How does a small helical protein hold on to a surface that is partly greasy and partly polar? That is the problem at this site on the MmcQ/YjbR family DNA-binding protein from Leuconostoc falkenbergense. Its strands offer hydrophobic side chains mixed with hydroxyl groups, while its loops carry aromatic rings and charges. A binder has to cover the nonpolar atoms without depriving the polar ones of partners. Every structure and outcome here is a computed prediction, and no binding has been measured.

Target sequence: MTNNLHKDRIKHFTTFGQKLPHAKVYYREDWQIIYFDLAGKMFGLMSPTLSDEAIITLKGDPDSNRELRDMYPDISAGYHVNKRHWISIKLNTEQLSDQEIDAMIKQSYLLVFNNLPAPLRREFTENNW

Starting minibinder, 63 residues: MPDYENMTKEEKQGEFFKSLLVIAGAVSAAEVDKLSPEEGTEKMKEYAASKGLDADKLLKLFQ

Modelled complex:
């Protein structure tokens, strides 16, 4: 069953995000979603259970986001966030591999990292990057 | 609706709550697209109450 091939995606992307330096990825009880945090800044939001409507919402460069939305029917403008800077990806997609979505998670992380105040970026780089 | 950068704090909060409702699976994307930002905030409060969460705490996270 194709849905069984994807049932570990939520755990996989959570684990991938947790491996990014200084990132915290965890279930937020108050928001009822999986939250991707870097230094108090959001770099992703993910559905906590797999369904046909389950998504991961990630930050991206506006031009890249437009190209991705044009290329992949399973990618849409971020649901009710800044649509220029955020996209939503169906977690049951067969249009993108896990590795392609991993790269998008990393890209979202890097955009947030590069926008952190310079003292914090230096601290993170000196302590482990 | 104004561009995101021109939205008020309250409008941004409501739109973000609409995003959370979809991501959590509480409201379909089609249904949430019909909501104003104010309706999104009220819907999130209703959802939080249904889960036994304090809706006033959700509002404080944006203050």
């Amino acid at each position: 069953m194709t849905n069984n091939l994807h049932k570990d995606r939520i755990k996989h992307f959570t684990t991938f995000g947790q491996k990014l330096p200084h990132a915290k990825v965890y279930y937020r009880e108050d928001w009822q979603i999986i939250y991707f945090d870097l230094a108090g800044k959001m770099f992703g939001l993910m559905s906590p259970t797999l369904s046909d409507e389950a998504i991961i919402t990630l930050k991206g460069d506006p031009d890249s986001n437009r190209e991705l939305r044009d290329m992949y029917p399973d990618i849409s403008a971020g649901y009710h966030v800044n649509k220029r800077h955020w996209i939503s990806i169906k977690l049951n997609t067969e249009q993108l591999s896990d590795q392609e979505i991993d790269a998008m998670i990393k890209q979202s992380y890097l955009l947030v990292f590069n926008n952190l105040p310079a003292p914090l970026r230096r601290e993170f780089t000196e302590n482990n990057w | 609706m104004p561009d995101y950068e021109n939205m008020t704090k309250e409008e941004k909060q409501g739109e973000f709550f609409k995003s959370l409702l979809v991501i959590a699976g509480a409201v379909s994307a089609a249904e949430v697209d019909k909501l104003s930002p104010e309706e999104g905030t009220e819907k999130m409060k209703e959802y939080a109450a249904s889960k036994g969460l304090d809706a006033d705490k959700l509002l404080k996270l944006f203050q």

At the start, binder helix 1 lies against the target's strands and reaches the loops bearing target W31 and H80, with support from the other helices. Each candidate mutates the binder and is compared with the incumbent, the best design so far.

What happens when Y4->F, S19->D and L20->M are made together?

Result: The combination is predicted to be severely damaging. In the incumbent, Y4 rests against target V81 and N82, S19 hydrogen-bonds to the backbone of target Y79, and L20 meets target W31. The candidate has no reliable placement on the target. Burying a charge at position 19 could be costly, but no mutation can be singled out.

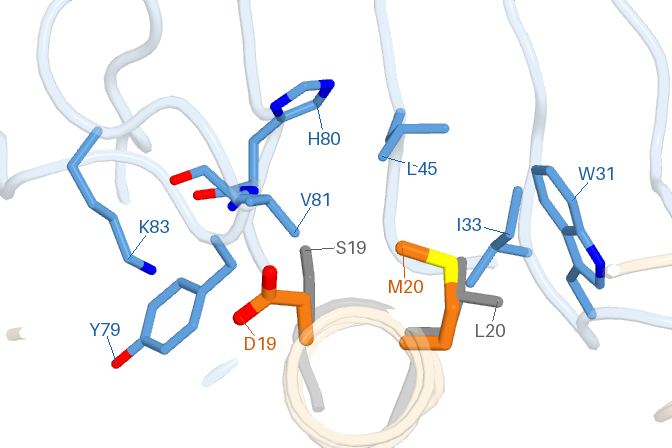
S19->D and L20->M near target W31, Y79 and H80, with old side chains in gray, new ones in orange and target residues in blue. In every panel, a dashed line is a polar contact in that particular model; a bond that most other predictions lack is treated as absent in the text.

How does L61->Y, in helix 4, fare?

Result: It is predicted to be beneficial, and this candidate becomes the incumbent. The leucine touches target D30 and W31, whereas the tyrosine settles against W31 alone. An aromatic ring plausibly makes a better partner for the broad, flat indole of tryptophan.

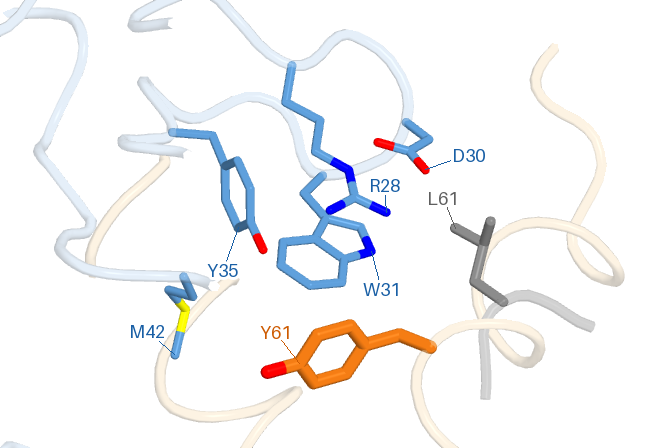
L61->Y beside target D30 and W31.

What follows from Y4->N and K51->T?

Result: The pair is computed to be strongly unfavorable. Y4 in the opening loop had contacted target V81 and N82, and K51 in helix 3 had reached target Q32. Both replacements are shorter and may fail to span those gaps, though the modelled complex is too uncertain to show this.

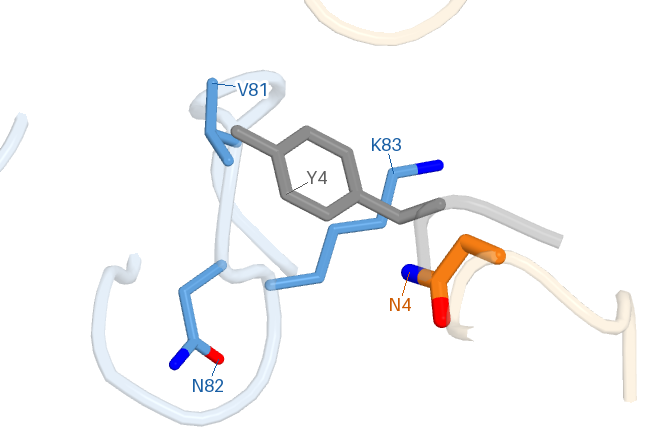
Y4->N near target V81, N82 and K83.

Where do M7->L, E15->I and I23->F take the design?

Result: It is predicted to bind far worse, and no dependable binding mode emerges. M7 had no lasting contact, but E15 hydrogen-bonded to target H80, and I23 nestled among target I33, L45, M46, S47 and I55. Phenylalanine may be too bulky for that patch, and the loss of the glutamate may also contribute.

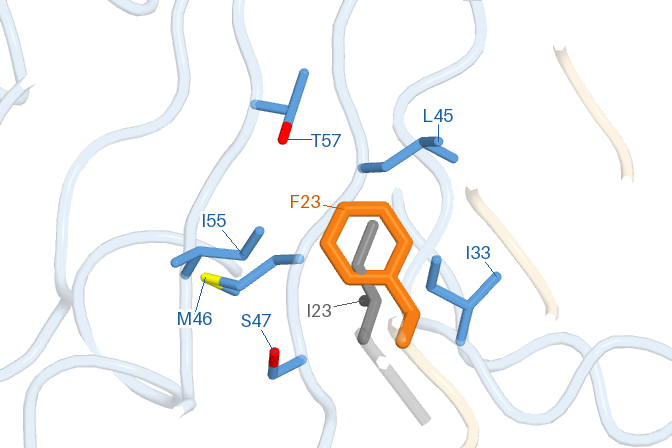
I23->F among target I33, L45, M46, S47 and I55.

What about M1->P together with L58->A?

Result: This candidate outperforms the incumbent in silico, and both mutations carry forward. Position 1 makes no persistent contact either way. In helix 4, L58 had leaned on target D30, while A58 forms a backbone hydrogen bond to target W31. Binder L20 also gains target L45. The smaller side chain may let the binder sit closer, although its effect is not isolated.

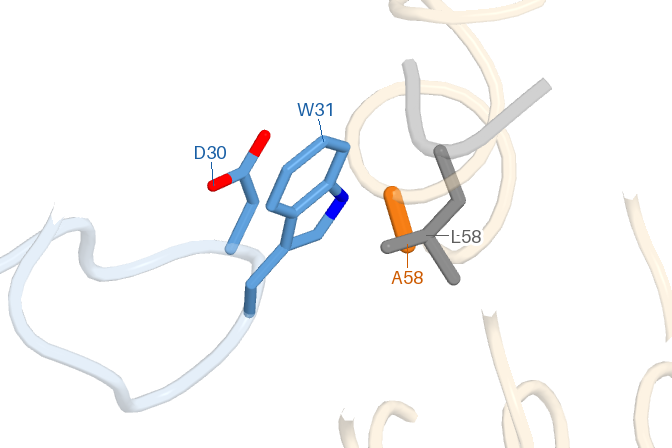
L58->A next to target D30 and W31.

Do the loop mutations E5->T and V27->N help or hurt?

Result: They are predicted to be highly deleterious. E5 had hydrogen-bonded to target N82, while V27 only grazed target E53. Losing that hydrogen bond or altering the loops might be responsible, but the candidate cannot be placed with enough certainty to tell.

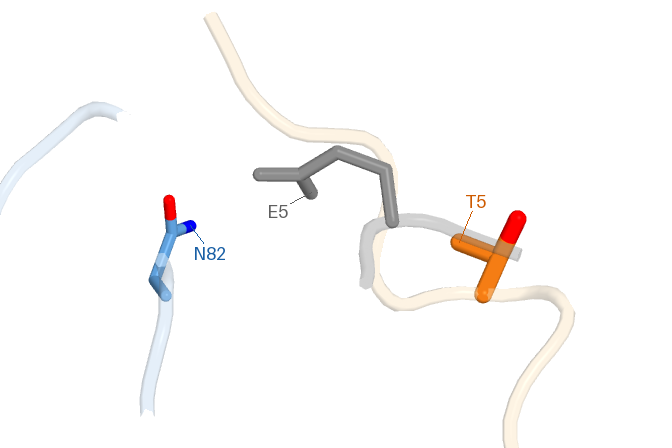
E5->T near target N82, with the variant laid onto the earlier design's pose.

How does the binder respond to S19->H, I23->L and A48->L?

Result: The set is predicted to be advantageous, and all three join the incumbent. H19 exchanges serine's hydrogen bond to the target Y79 backbone for one to target T57, and lies against both residues. L23 keeps the hydrophobic patch and a backbone hydrogen bond to target S47. In helix 3, L48 brushes target E29, D30 and Q32, where alanine had no stable contact.

Elsewhere, binder F16 gains target Y79, while binder K18, L20 and V22 lose target H80, L45 and Y79, respectively. Histidine's ability to pair a ring contact with a hydrogen bond may help offset those losses, but the credit belongs to the set.

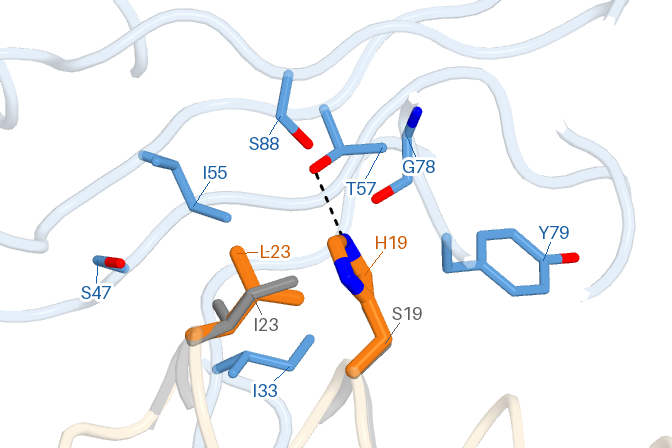
I23->L and S19->H with target I33, I55, T57 and Y79.

What is the effect of M7->L, E15->V and L53->V?

Result: The candidate underperforms in silico. Positions 7 and 15 both lose target V81, although V15 still meets target H80 and V53 retains target E29. Binder K51 picks up target Q32, and binder F16 loses target Y79. Thinner coverage of the target's Y79 to V81 loop is a reasonable explanation.

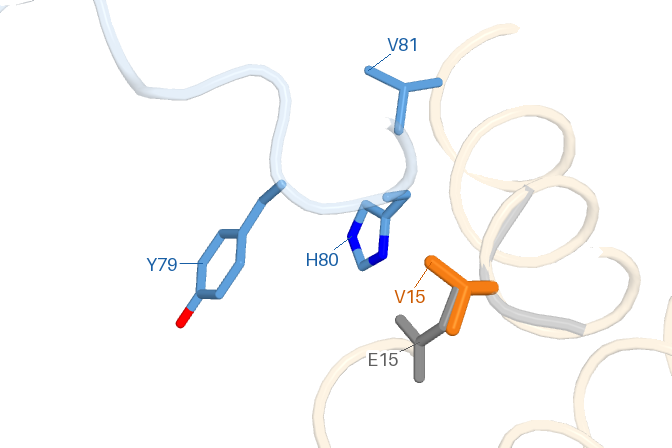
E15->V beside target Y79, H80 and V81.

And if helix 1 receives K12->E and F16->G?

Result: Predicted binding is much worse. F16 had bridged target W31, M42, L45 and Y79, and glycine holds none of them. E12 engages target V81 more fully than lysine did, and binder L53 gains target Q32. These gains probably cannot make up for a missing ring and a more flexible helix, though the mutations are not separated.

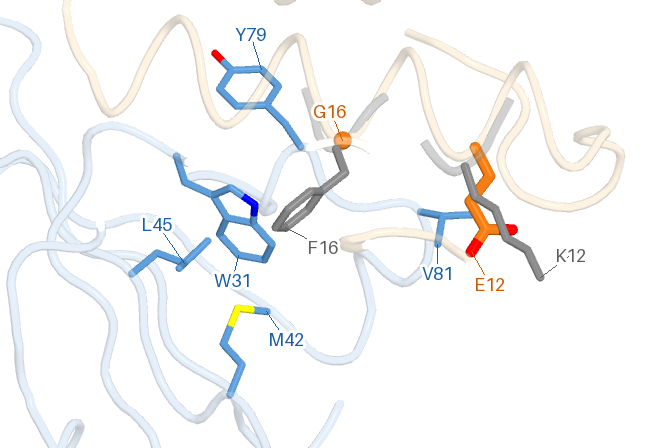
F16->G and K12->E with target W31, M42, L45, Y79 and V81.

What comes of P1->M with L23->F?

Result: The change is computed to be very unfavorable, leaving no trustworthy bound arrangement. P1 had only skimmed target K83, whereas L23 sat among target I33, L45, M46 and I55. Both candidates with F23 so far fare badly, which suggests limited room there, although each carries other mutations.

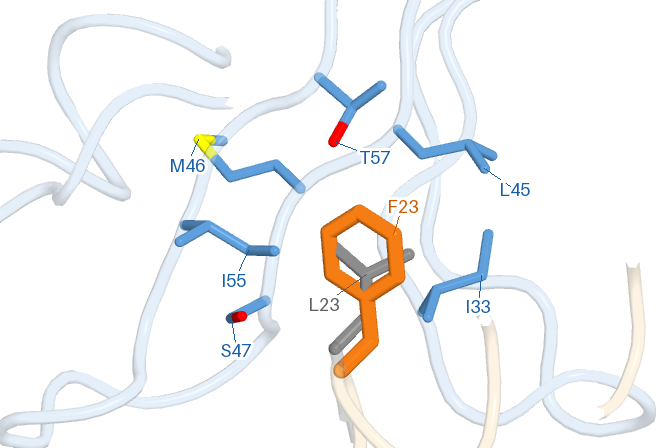
L23->F among target I33, L45, M46 and I55.

How does H19->Y perform on its own?

Result: It is predicted to be strongly deleterious. Tyrosine contacts target Y79 and H80 but gives up the hydrogen bond to target T57, and binder F16 loses target Y79. The position seems to depend on the size and hydrogen-bonding geometry of histidine, which a longer ring does not reproduce.

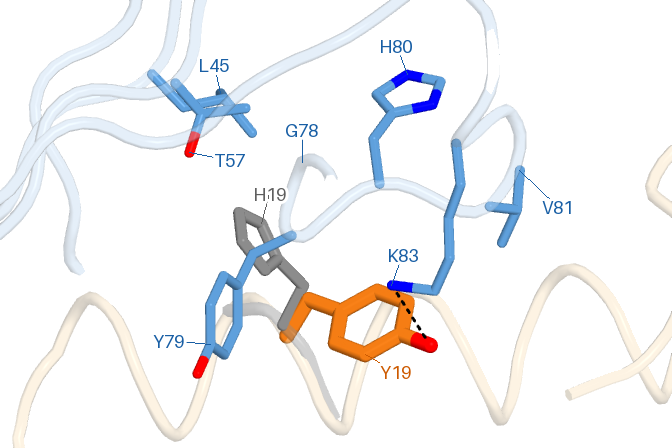
H19->Y near target T57, Y79 and H80.

What does Y4->M do in the opening loop?

Result: It is predicted to be neutral, so the incumbent keeps Y4. Methionine retains target V81 and lets go of target N82, while binder A58 regains its backbone hydrogen bond to target W31. A long nonpolar side chain may suffice here. The earlier F4 and N4 came with other mutations, so neither can be judged alone.

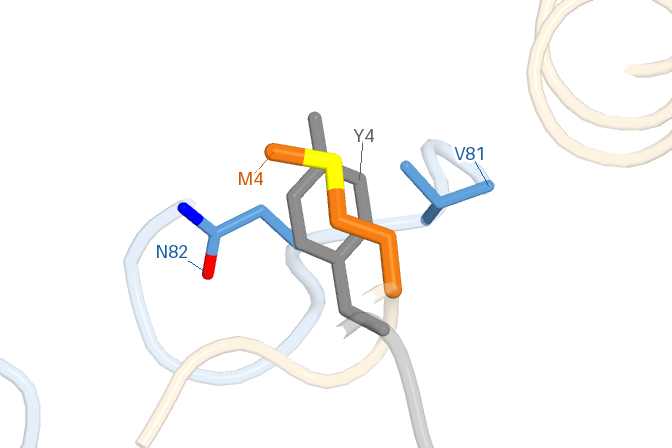
Y4->M beside target V81 and N82.

What happens when E15->V is made by itself?

Result: The candidate is predicted to bind worse. Glutamate contacts target H80 and V81, but valine reaches only H80. This mutation therefore carries a cost without its earlier companions, perhaps because valine is shorter and less suited to a helix.

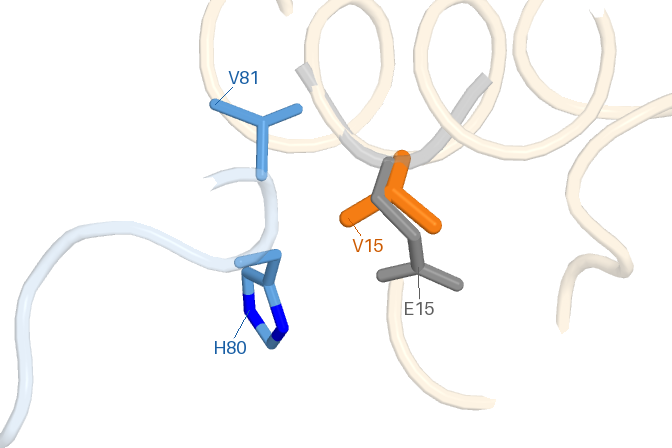
E15->V with target H80 and V81.

How do A29->T and L48->P affect the complex?

Result: The pair underperforms by a wide margin in silico. In helix 2, position 29 keeps its backbone hydrogen bond to target E53. P48 loses leucine's light contacts with target E29, D30 and Q32, binder F16 and H19 both lose target Y79, and binder L53 loses target E29. Proline may distort helix 3 and shift the interface, though a contribution from threonine cannot be excluded.

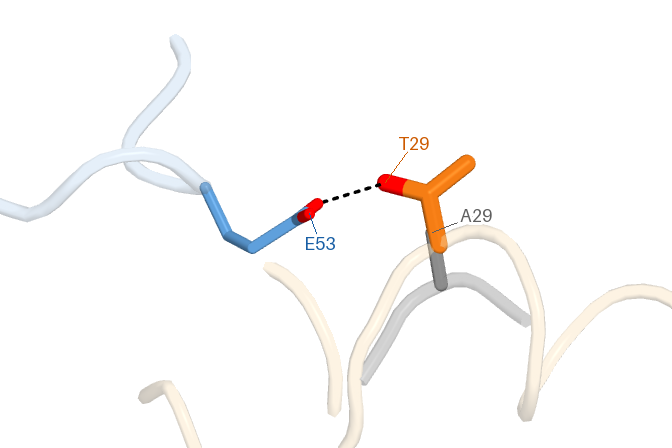
A29->T beside target E53.

What should we expect from E15->L, A24->G and A58->G?

Result: Together they are predicted to be very damaging, and the binder's position becomes uncertain. E15 had contacted target H80 and V81, A24 had met target Q32, and A58 had lightly touched target D30 and W31. Glycines remove contact surface and tend to loosen helices, which may compound any cost of replacing E15.

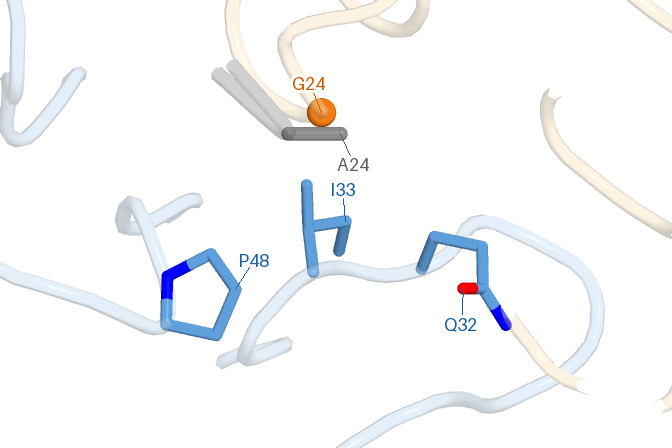
A24->G near target Q32, I33 and P48, with the variant laid onto the earlier design's pose.

Which way does L20->F, in helix 1, move the prediction?

Result: It is computed to be markedly unfavorable. F20 keeps leucine's contact with target W31 and adds target L45, but binder F16 loses those same partners. The new ring appears to displace its neighbor one helical turn away, so a local gain comes at a larger cost.

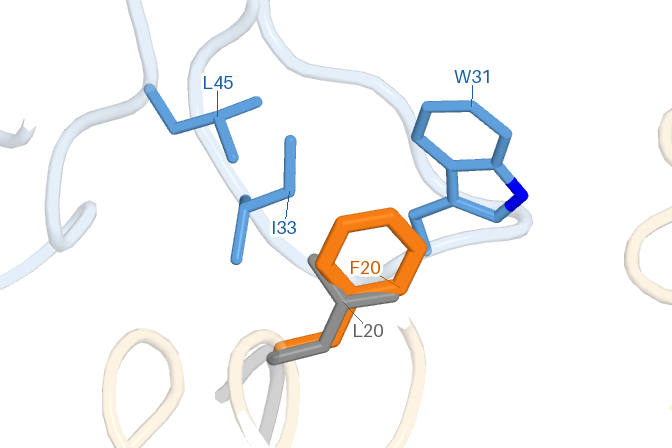
L20->F with target W31, I33 and L45.

What does A58->H bring to helix 4?

Result: It is predicted to be deleterious. Alanine lightly touches target D30 and W31, while histidine rests against D30 only. Across the interface, binder D33 gains target Y79 and binder F16 loses it. As with the original leucine, extra bulk here may hinder the seating of the binder.

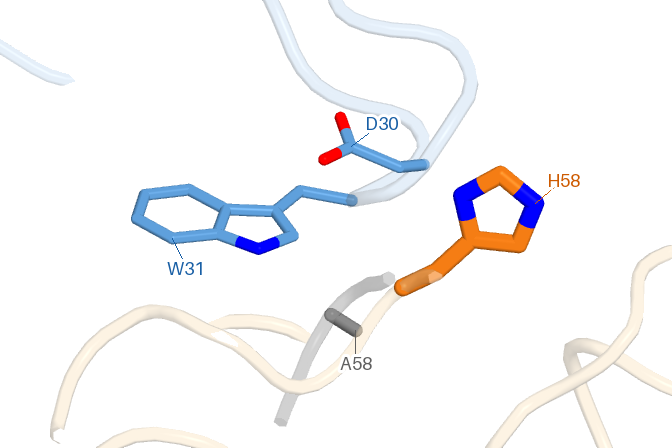
A58->H next to target D30 and W31.

The best design overall is the incumbent carrying M1->P, S19->H, I23->L, A48->L, L58->A and L61->Y. It is predicted to bind far better than the starting design, and its interface is modelled with confidence.

Final sequence: PPDYENMTKEEKQGEFFKHLLVLAGAVSAAEVDKLSPEEGTEKMKEYLASKGLDADKALKYFQ

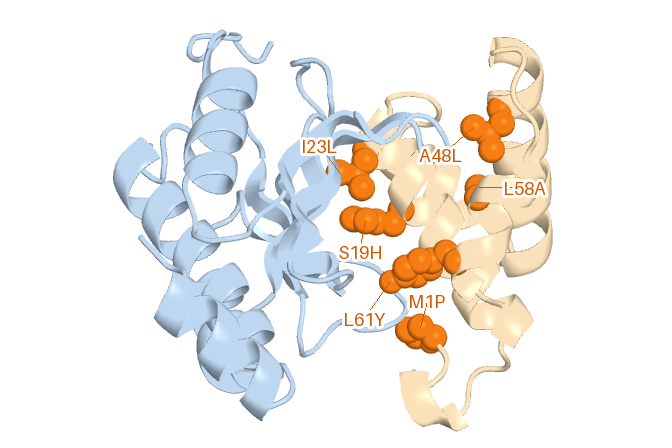
The whole final complex, with the target in pale blue, the binder in pale orange and side chains that differ from the start as orange spheres.

What, then, does this target want? The predictions favor an interface carried by binder helix 1. It uses an aromatic F16 to span target W31, M42, L45 and Y79, a compact hydrogen-bonding ring at H19 for target T57, and an aliphatic side chain at position 23 for the hydrophobic strands. Binder L20, M44 and the aromatic Y61 gather around target W31. At the edges, the models favor a long glutamate at binder position 15 for target H80 and V81, tyrosine or methionine at binder position 4, and a small alanine at binder position 58.

Single mutations argue against valine at 15, tyrosine at 19, phenylalanine at 20 and histidine at 58. Combined mutations suggest, less firmly, avoiding phenylalanine at 23 and new glycines or prolines in the helices. Throughout, the predictions favor side chains sized to reach the target without displacing the binder's main contacts.